Scientist: The target is a YbjN domain-containing protein from Rhodobacterales, possibly just one domain of it.

Target sequence: MFLKWSLLALLVSAPAFAQEMTPKAEYSPQMVALEAALDRQGTVDRGWRAHGEPVLYGALSAVTHIVHYRAYFEDCAAQTDCQRVDFLAKYDAASYTKDPDRLELFMAEHPGARVAYHVSEPVMIVQMSASLDPALSKKDIRQIVTSWSALLYDVNNDLYLPNITSN

Starting minibinder: MRRLFRIFRFAFRAAIRRGYSREFLRALFRLFQRLDADVETHARLWSSDDDPDVTRKSSYATFMIRFFRKNIRRLARYIRRR

Predicted starting complex, target first:
């Protein structure tokens, strides 16, 4: 029996036996929920690291800037069913404060976030890690994304030089 | 860059034909200005040579067209609620 599904299975991500490019792997429910939550906050697309580990590319509109980020899935079984996500965003360091007192205050207000400057490149890096424990609900996953979005929004509000001068 | 300019012109003209408000048209123009400013910055910060171990499903251009269209839809909903 040749249904339209049989023809589409050659070209579309579907049940493992119908999709040769990814025959065994699906995102876990937590990873799917994370992707959906990121897609609600901005735009997200799938990618892969060199050894097949999943990664999400994302973009958010944060105040005056488009912020590009990656969500690296970690602690993965068979390149899926990952137990942690590490978010990473990059900024043009020239436009952001290097004042250690302001950075210390910022990180104290965002526990679990890290802001670091490269020594050799004019890049500021912002990171946040979160658990994808199987016990987490969809609401818990949405909160992870809310926290990431809020962090990126506050980088623009609190560290971006033109925005700091408001009294 | 040329592709993004064409997409903007198309979206802007389509919005005028559909009778979108001046507030919407201004917001659309600001969205394009943000997108235009991002292209060069993104290329510098996220060059393929600096992250060789990651393969993307979509090209940058395709991804940013999706981003632009999504933000237009959000903008239209926001303005309508005001």

Where does the binder sit?

Colleague: Mostly across the target's strands, around Thr43, Tyr57, Ile66, His68 and Lys90, and beside a helix carrying Asp39. All structures and effects on binding here are computed, and only experiments could confirm them.

Scientist: The first candidate is Val54Phe. The binder's Val54, in helix 3, rests against the target's Arg49 and Tyr57. What happens?

Colleague: The substitution is predicted to be very harmful. Phenylalanine reaches the same residues, but the binder shifts, losing hydrogen bonds to the target's His68 and Lys90. The ring is probably too bulky here.

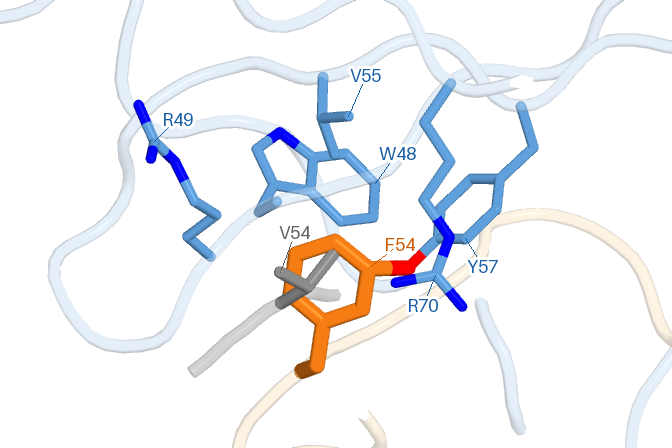
Val54Phe near the target's Arg49 and Tyr57, with the old binder overlaid on the new pose, the old side chain gray, the new orange and target residues blue. Each close-up shows one of several predicted models, with close polar atoms joined by dashes; some don't hold up in repeat predictions, and the text doesn't count them.

Scientist: What about Leu35Phe/Lys57Arg/Asn71Glu? Leu35 contacts the target's Ile66, Lys57 pairs backbones with its Arg46, and Asn71 grazes its Ser61.

Colleague: This combination is predicted to be helpful and becomes the best design so far. Phe35 stays on Ile66, Arg57 adds a salt bridge to the target's Asp45, and Glu71 hydrogen-bonds to Ser61. The new polar contacts may contribute, but no single substitution can take the credit.

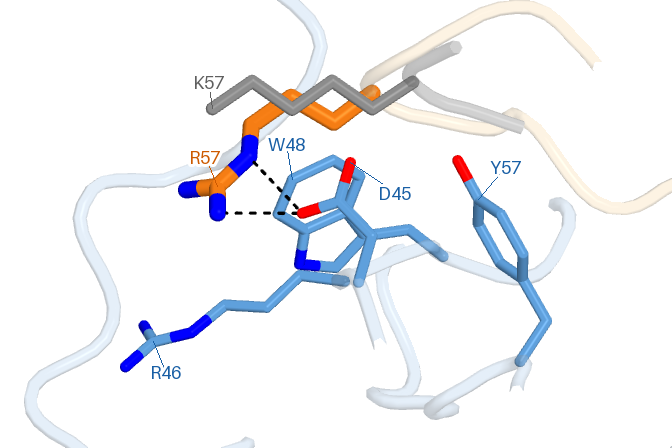
Lys57Arg with the target's Asp45, Arg46, Trp48 and Tyr57.

Scientist: On that design, Tyr60Gln changes a loop residue that only brushes the target's His68. Does it matter?

Colleague: It is predicted to be helpful, so it is carried forward. Gln60 has no lasting target contact. Elsewhere, hydrogen bonds form to the target's His68 and Glu121 while others disappear, so the contacts offer no clear explanation.

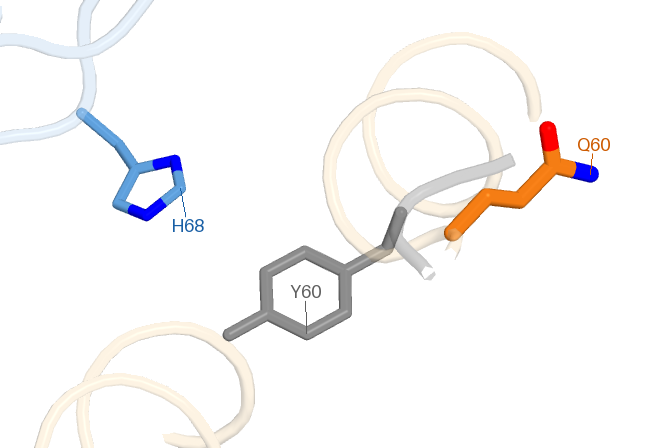
Tyr60Gln beside the target's His68.

Scientist: And Val39Ser, in helix 2? That valine has no regular contact with the target.

Colleague: It is predicted to be harmful and is dropped. Serine makes no contact either, but the binder's Arg34 loses touch with the target's His65. Perhaps valine supports the binder's own packing, which a small polar residue would do less well.

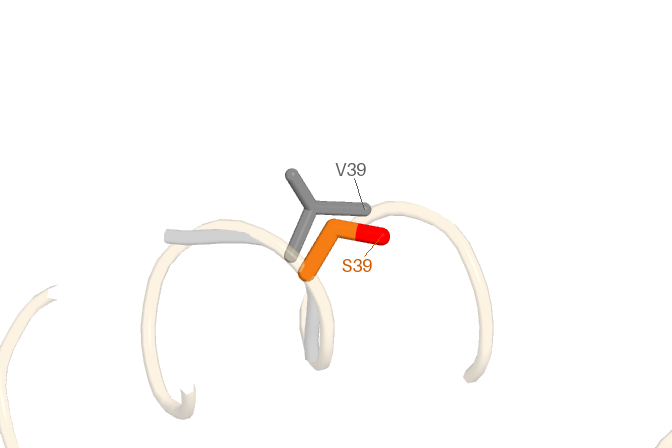
Val39Ser, with the old binder overlaid and no target residue near enough to draw.

Scientist: The binder's Val54 now lies against the target's Tyr57 and Arg70. How does Val54Ala fare?

Colleague: Trimming it is predicted to be severely harmful. Alanine holds neither contact. Since phenylalanine also fares badly, this spot seems to suit a side chain of about valine's size.

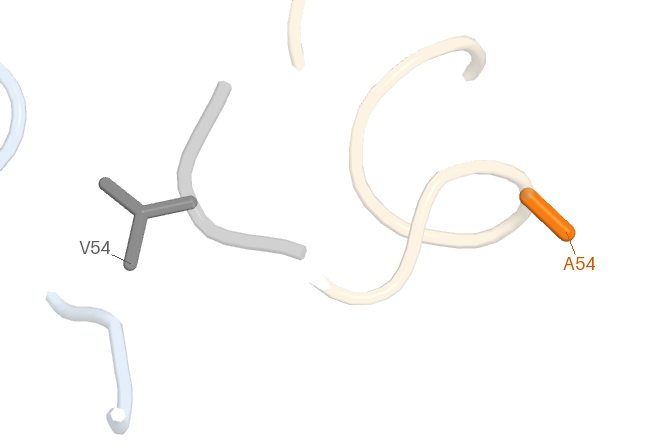
Val54Ala, with the old binder overlaid and no target residue within drawing range.

Scientist: Take Arg34Asn/Trp46Tyr, both in helix 2. Arg34 hydrogen-bonds to the target's Ser61 and lies along its residues 64 to 66. Trp46 covers its His68, Tyr69, Arg70, Leu88, Ala89 and Lys90.

Colleague: The pair is predicted to be harmful. Asn34 only skims the surface. Tyr46 hydrogen-bonds to the backbone of His68 and Lys90 but gives up Tyr69, Leu88 and Ala89. Lost coverage at either position could be responsible.

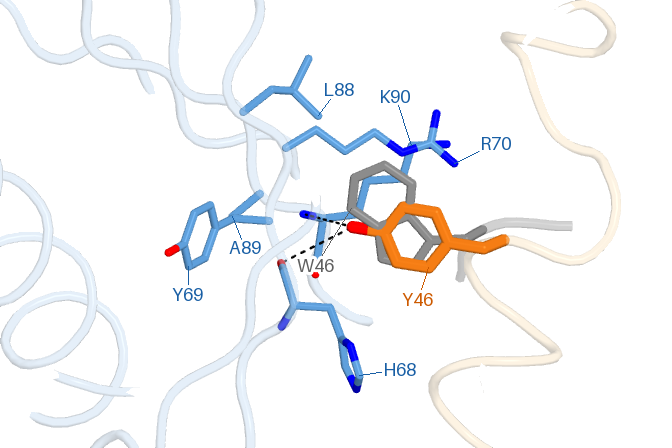
Trp46Tyr among the target's His68, Arg70, Leu88 and Lys90.

Scientist: What does Arg57Lys/Phe67Leu do? Arg57 currently leans on the target's Tyr57, and Phe67, in helix 4, on its Gly42, Thr43, Ala59, Leu60 and Ile66.

Colleague: Together they are predicted to be helpful, giving a new best design so far. The restored Lys57 still meets Tyr57. Leu67 keeps all of phenylalanine's partners and adds a backbone hydrogen bond to Thr43, while the binder's Arg66 gains a salt bridge to the target's Asp39. Leucine may seat the helix better, though its effect isn't isolated.

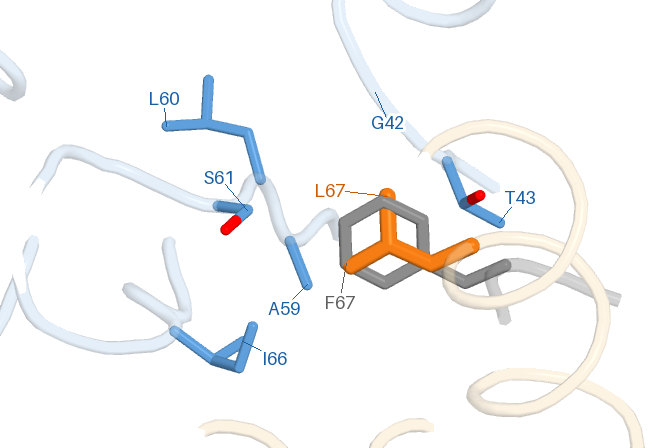
Phe67Leu with the target's Thr43, Ala59, Leu60 and Ile66.

Scientist: Consider Leu31Phe/Ser48Leu/Val54Tyr. Leu31 and Ser48 make glancing contact with the target's Ser61 and Glu121 respectively, and Val54 sits on its Tyr57 and Arg70.

Colleague: That candidate is predicted to be very harmful. Phe31 grazes the target's Ile66, Leu48 meets Glu121, and Tyr54 lies on the target's Arg49 and Tyr57. The binder moves, as with Val54Phe, so the ring at 54 is a plausible culprit among the three.

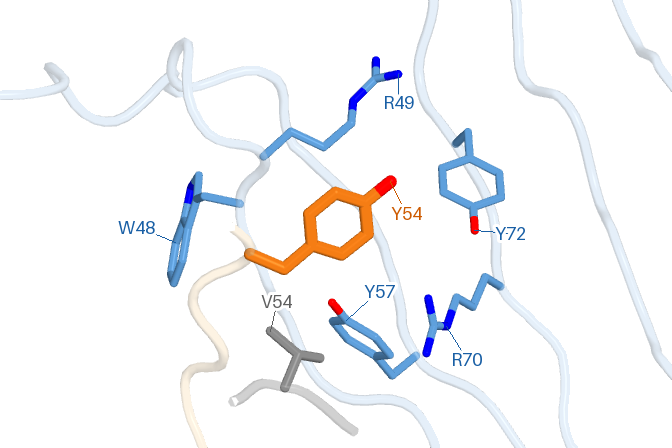
Val54Tyr near the target's Arg49, Tyr57 and Arg70, with the old binder overlaid.

Scientist: The binder's Phe35 rests on the target's Ile66. What about Phe35Trp?

Colleague: Tryptophan there is predicted to be strongly harmful. It has no stable target contact. Leucine and phenylalanine both reach Ile66, so the larger double ring may not fit in an orientation that does.

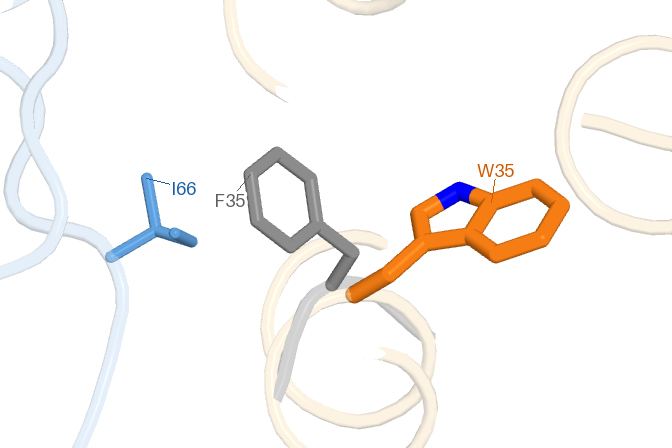
Phe35Trp beside the target's Ile66.

Scientist: And Ser58Gly/Gln60Leu/Met64Asp? Ser58 touches the target's Tyr57, Gln60 has no steady partner, and Met64 lies against its His68.

Colleague: The set is predicted to be very harmful. The binder repositions, with Gly58 just brushing the target's Asp45, Leu60 still unengaged and Asp64 hydrogen-bonding to His68. Glycine may loosen helix 3, or aspartate may be a poor replacement for nonpolar packing; the effects can't be separated.

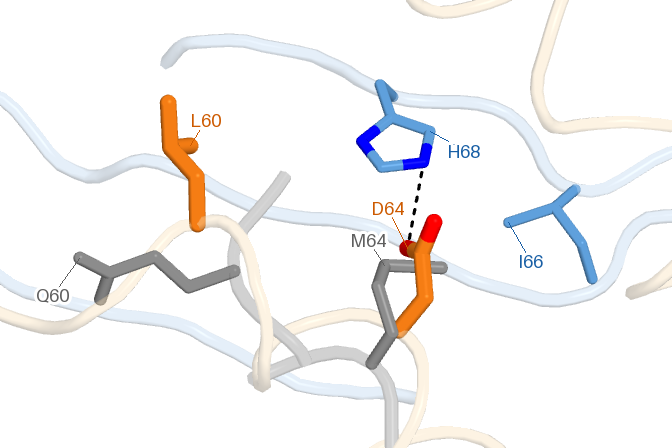
Met64Asp and Gln60Leu near the target's Ile66 and His68.

Scientist: In a binder loop, Asp51 forms a salt bridge with the target's Arg49. How does Asp51Tyr compare?

Colleague: It is predicted to be harmful. Tyrosine lies against the target's Arg49 and Tyr72 but cannot supply the negative charge, and nearby contacts with its Arg70 go too. This basic patch seems to prefer an acidic partner.

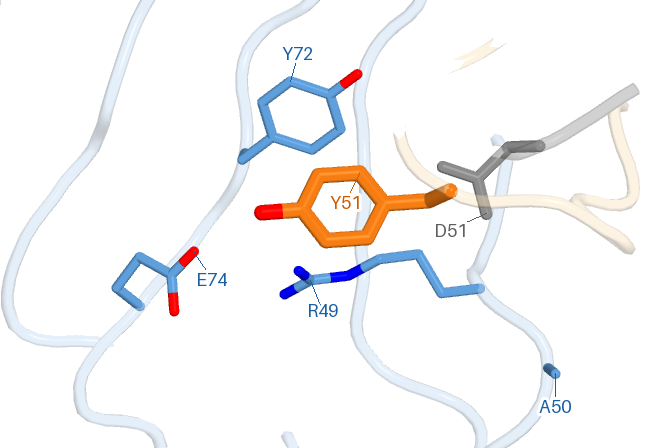
Asp51Tyr with the target's Arg49 and Tyr72.

Scientist: Met64Ala/Leu67Lys changes the residue on the target's His68 and the one on its patch around Ala59, Leu60 and Ile66. What is the result?

Colleague: These are predicted to be severely harmful. Ala64 loses its contact, Lys67 keeps only Ile66 while hydrogen-bonding to the target's Ser61, and the binder shifts. Both substitutions remove nonpolar packing, which probably explains it.

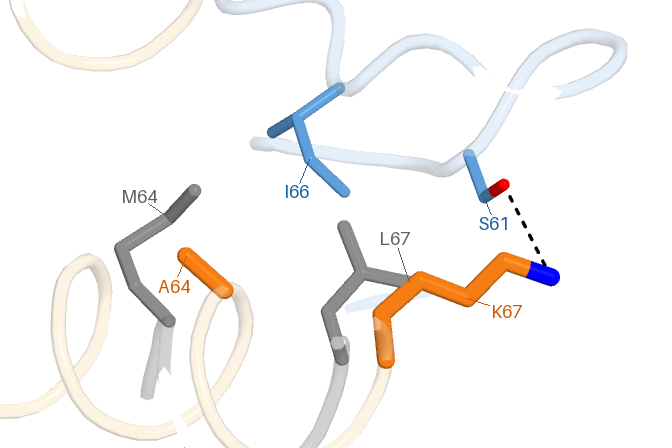
Leu67Lys and Met64Ala near the target's Ser61 and Ile66, with the old binder overlaid.

Scientist: What of Leu45Phe/Ser58Glu? Leu45 sits against the target's Lys90, Tyr91 and Asp92, and Ser58 against its Tyr57.

Colleague: This pairing is predicted to be very harmful. Phe45 gains the target's Val123 and a backbone hydrogen bond to Lys90, but leaves Tyr91. Glu58 lands near the target's Asp45, making a backbone hydrogen bond but bringing two negative charges together. Repulsion or the altered packing could be to blame.

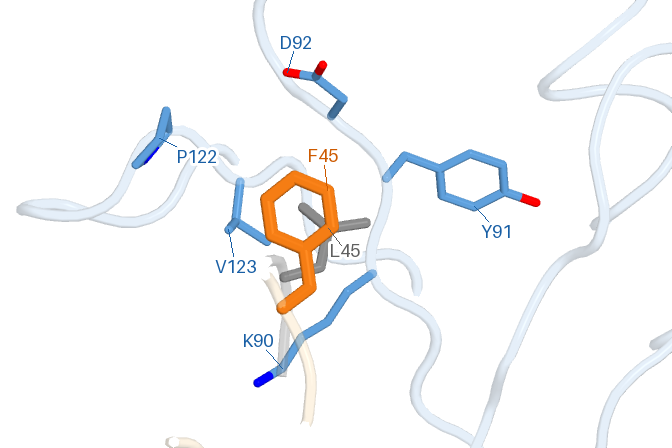
Leu45Phe with the target's Lys90, Tyr91, Asp92 and Val123.

Scientist: How about Asp49Arg/Lys70Arg? The binder's Asp49 forms a salt bridge with the target's Arg70. The binder's Lys70 forms one with the target's Asp39 and hydrogen-bonds to the backbone there and at Gly42.

Colleague: The two are predicted to be strongly harmful, and the binding position changes. The new Arg49 finds no steady partner, while the binder's Arg70 keeps the backbone bonds without the salt bridge. Losing both charge pairs is a likely cause.

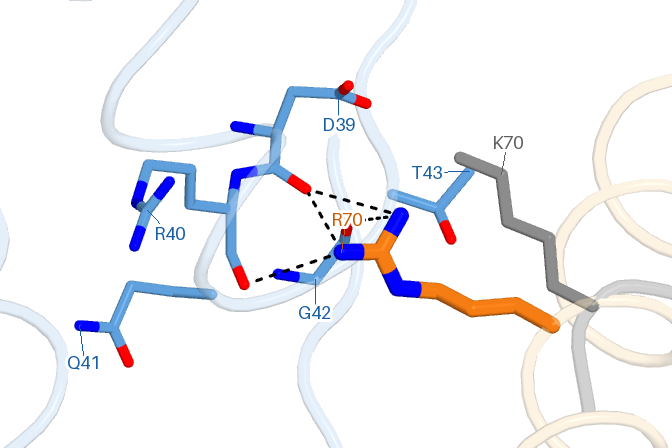
Lys70Arg near the target's Asp39 and Gly42, with the old binder overlaid.

Scientist: The binder's Phe63, in helix 4, spans the target's Thr43, Val44, Asp45, Tyr57, Gly58 and Ala59. What does Phe63Leu do?

Colleague: It is predicted to be very harmful. Leucine keeps most of those neighbors and adds a backbone hydrogen bond to Thr43, but loses Ala59, and helix 3 loses contacts with the target's Arg70. A flat ring probably covers the exposed strand surface at Gly58 better.

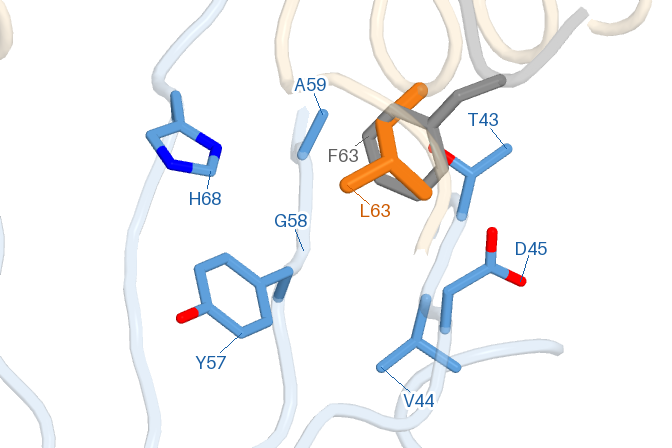
Phe63Leu over the target's Thr43, Tyr57, Gly58 and Ala59.

Scientist: And Trp46Gln? The tryptophan now contacts the target's His68, Tyr69, Arg70, Leu88 and Lys90.

Colleague: Glutamine is predicted to be severely harmful, holding none of those contacts. The broad ring apparently supplies packing that a flexible polar side chain cannot, consistent with tyrosine's reduced coverage earlier.

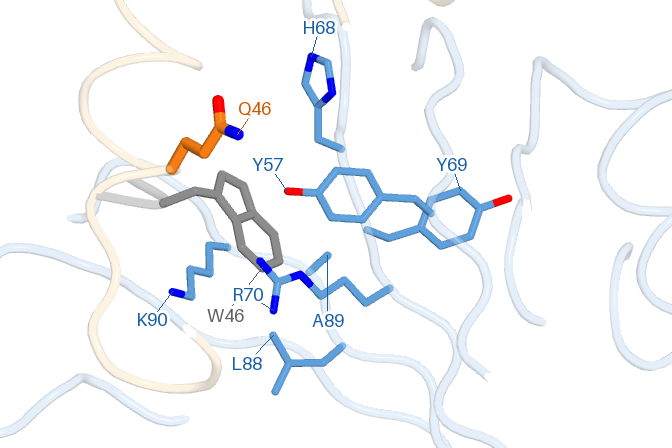
Trp46Gln near the target's His68, Arg70, Leu88 and Lys90.

Scientist: Take Arg34Tyr/Phe63Arg. Arg34 hydrogen-bonds to the target's Ser61 and Val63 backbone and lies along its residues 64 to 66, while Phe63 covers the strands around its Gly58.

Colleague: The combination is predicted to be very harmful. Tyr34 loses both bonds and makes only faint contact. Arg63 gains a salt bridge to the target's Asp45 but abandons Val44, Gly58 and Ala59. The new charge pair seemingly cannot offset the losses at both positions.

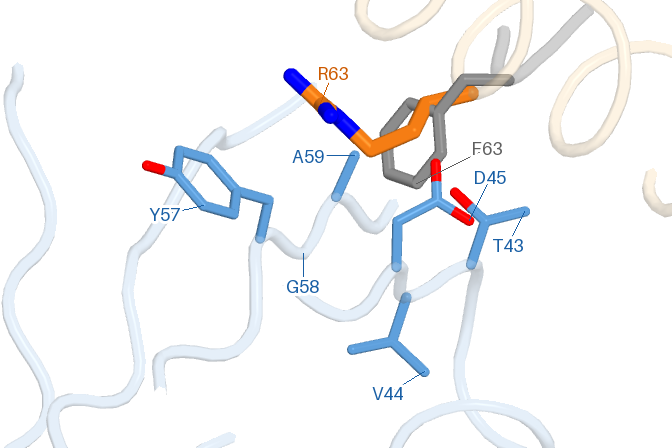
Phe63Arg with the target's Asp45, Tyr57, Gly58 and Ala59.

Scientist: What about Asp50Gln/Leu67Asn? Asp50, in a loop, has no regular target partner. Leu67 contacts the target's Gly42, Thr43, Ala59, Leu60 and Ile66.

Colleague: This candidate is predicted to be strongly harmful. Gln50 stays unengaged, and Asn67 keeps only Thr43, with a hydrogen bond. As with lysine, a polar residue at 67 leaves most of the patch, which likely matters, though neither substitution appears alone.

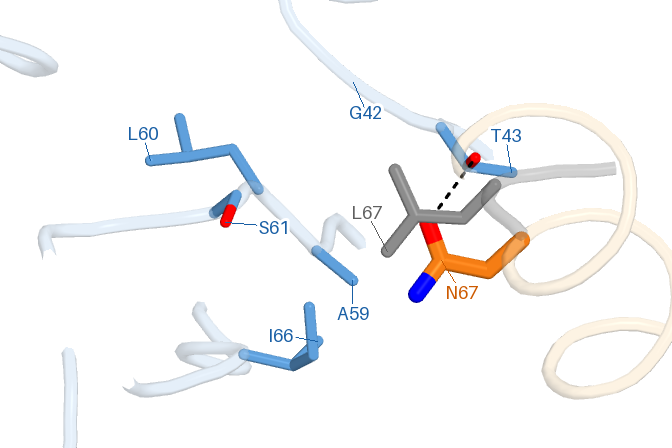
Leu67Asn near the target's Thr43, Ala59, Leu60 and Ile66.

Scientist: Which design is best overall?

Colleague: The one carrying Leu35Phe/Tyr60Gln/Phe67Leu/Asn71Glu, with position 57 back to lysine. It is predicted to bind far better than the start, and its interface is modelled with confidence.

Final sequence: MRRLFRIFRFAFRAAIRRGYSREFLRALFRLFQRFDADVETHARLWSSDDDPDVTRKSSQATFMIRLFRKEIRRLARYIRRR

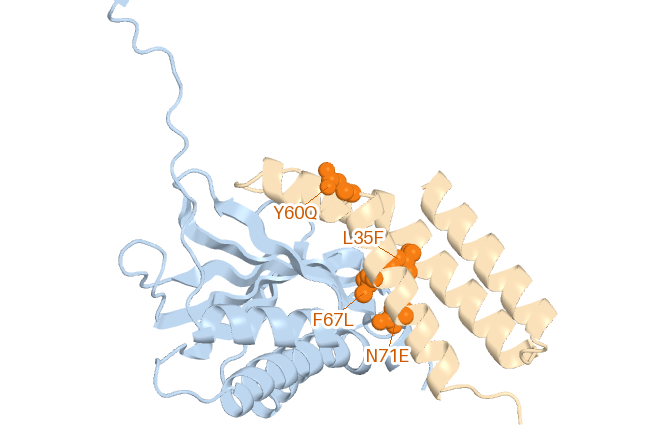
The final complex, with the target pale blue, the binder pale orange and side chains differing from the start as orange spheres.

Scientist: So what does this target want from a binder?

Colleague: The predictions favor well-fitted nonpolar side chains on its strands. The clearest cases are the binder's Trp46 across the target's His68 to Arg70 and Leu88, Phe63 over its Gly58 and Ala59, and a compact Val54 against its Tyr57. Phenylalanine rather than tryptophan at 35 suits the target's Ile66, and Leu67 appears to suit the neighboring nonpolar patch.

Around that core, they favor complementary charges: the binder's Asp51 facing the target's Arg49 and, on evidence from combined substitutions, its Asp49 facing the target's Arg70 and its Lys70 facing the target's Asp39. Similar evidence supports keeping the binder's Arg34, Leu45 and Met64.

They disfavor rings or alanine at binder position 54, polar replacements in the core, serine at 39, and possibly an acid at 58. An added hydrogen bond or salt bridge seldom appears to compensate for lost packing.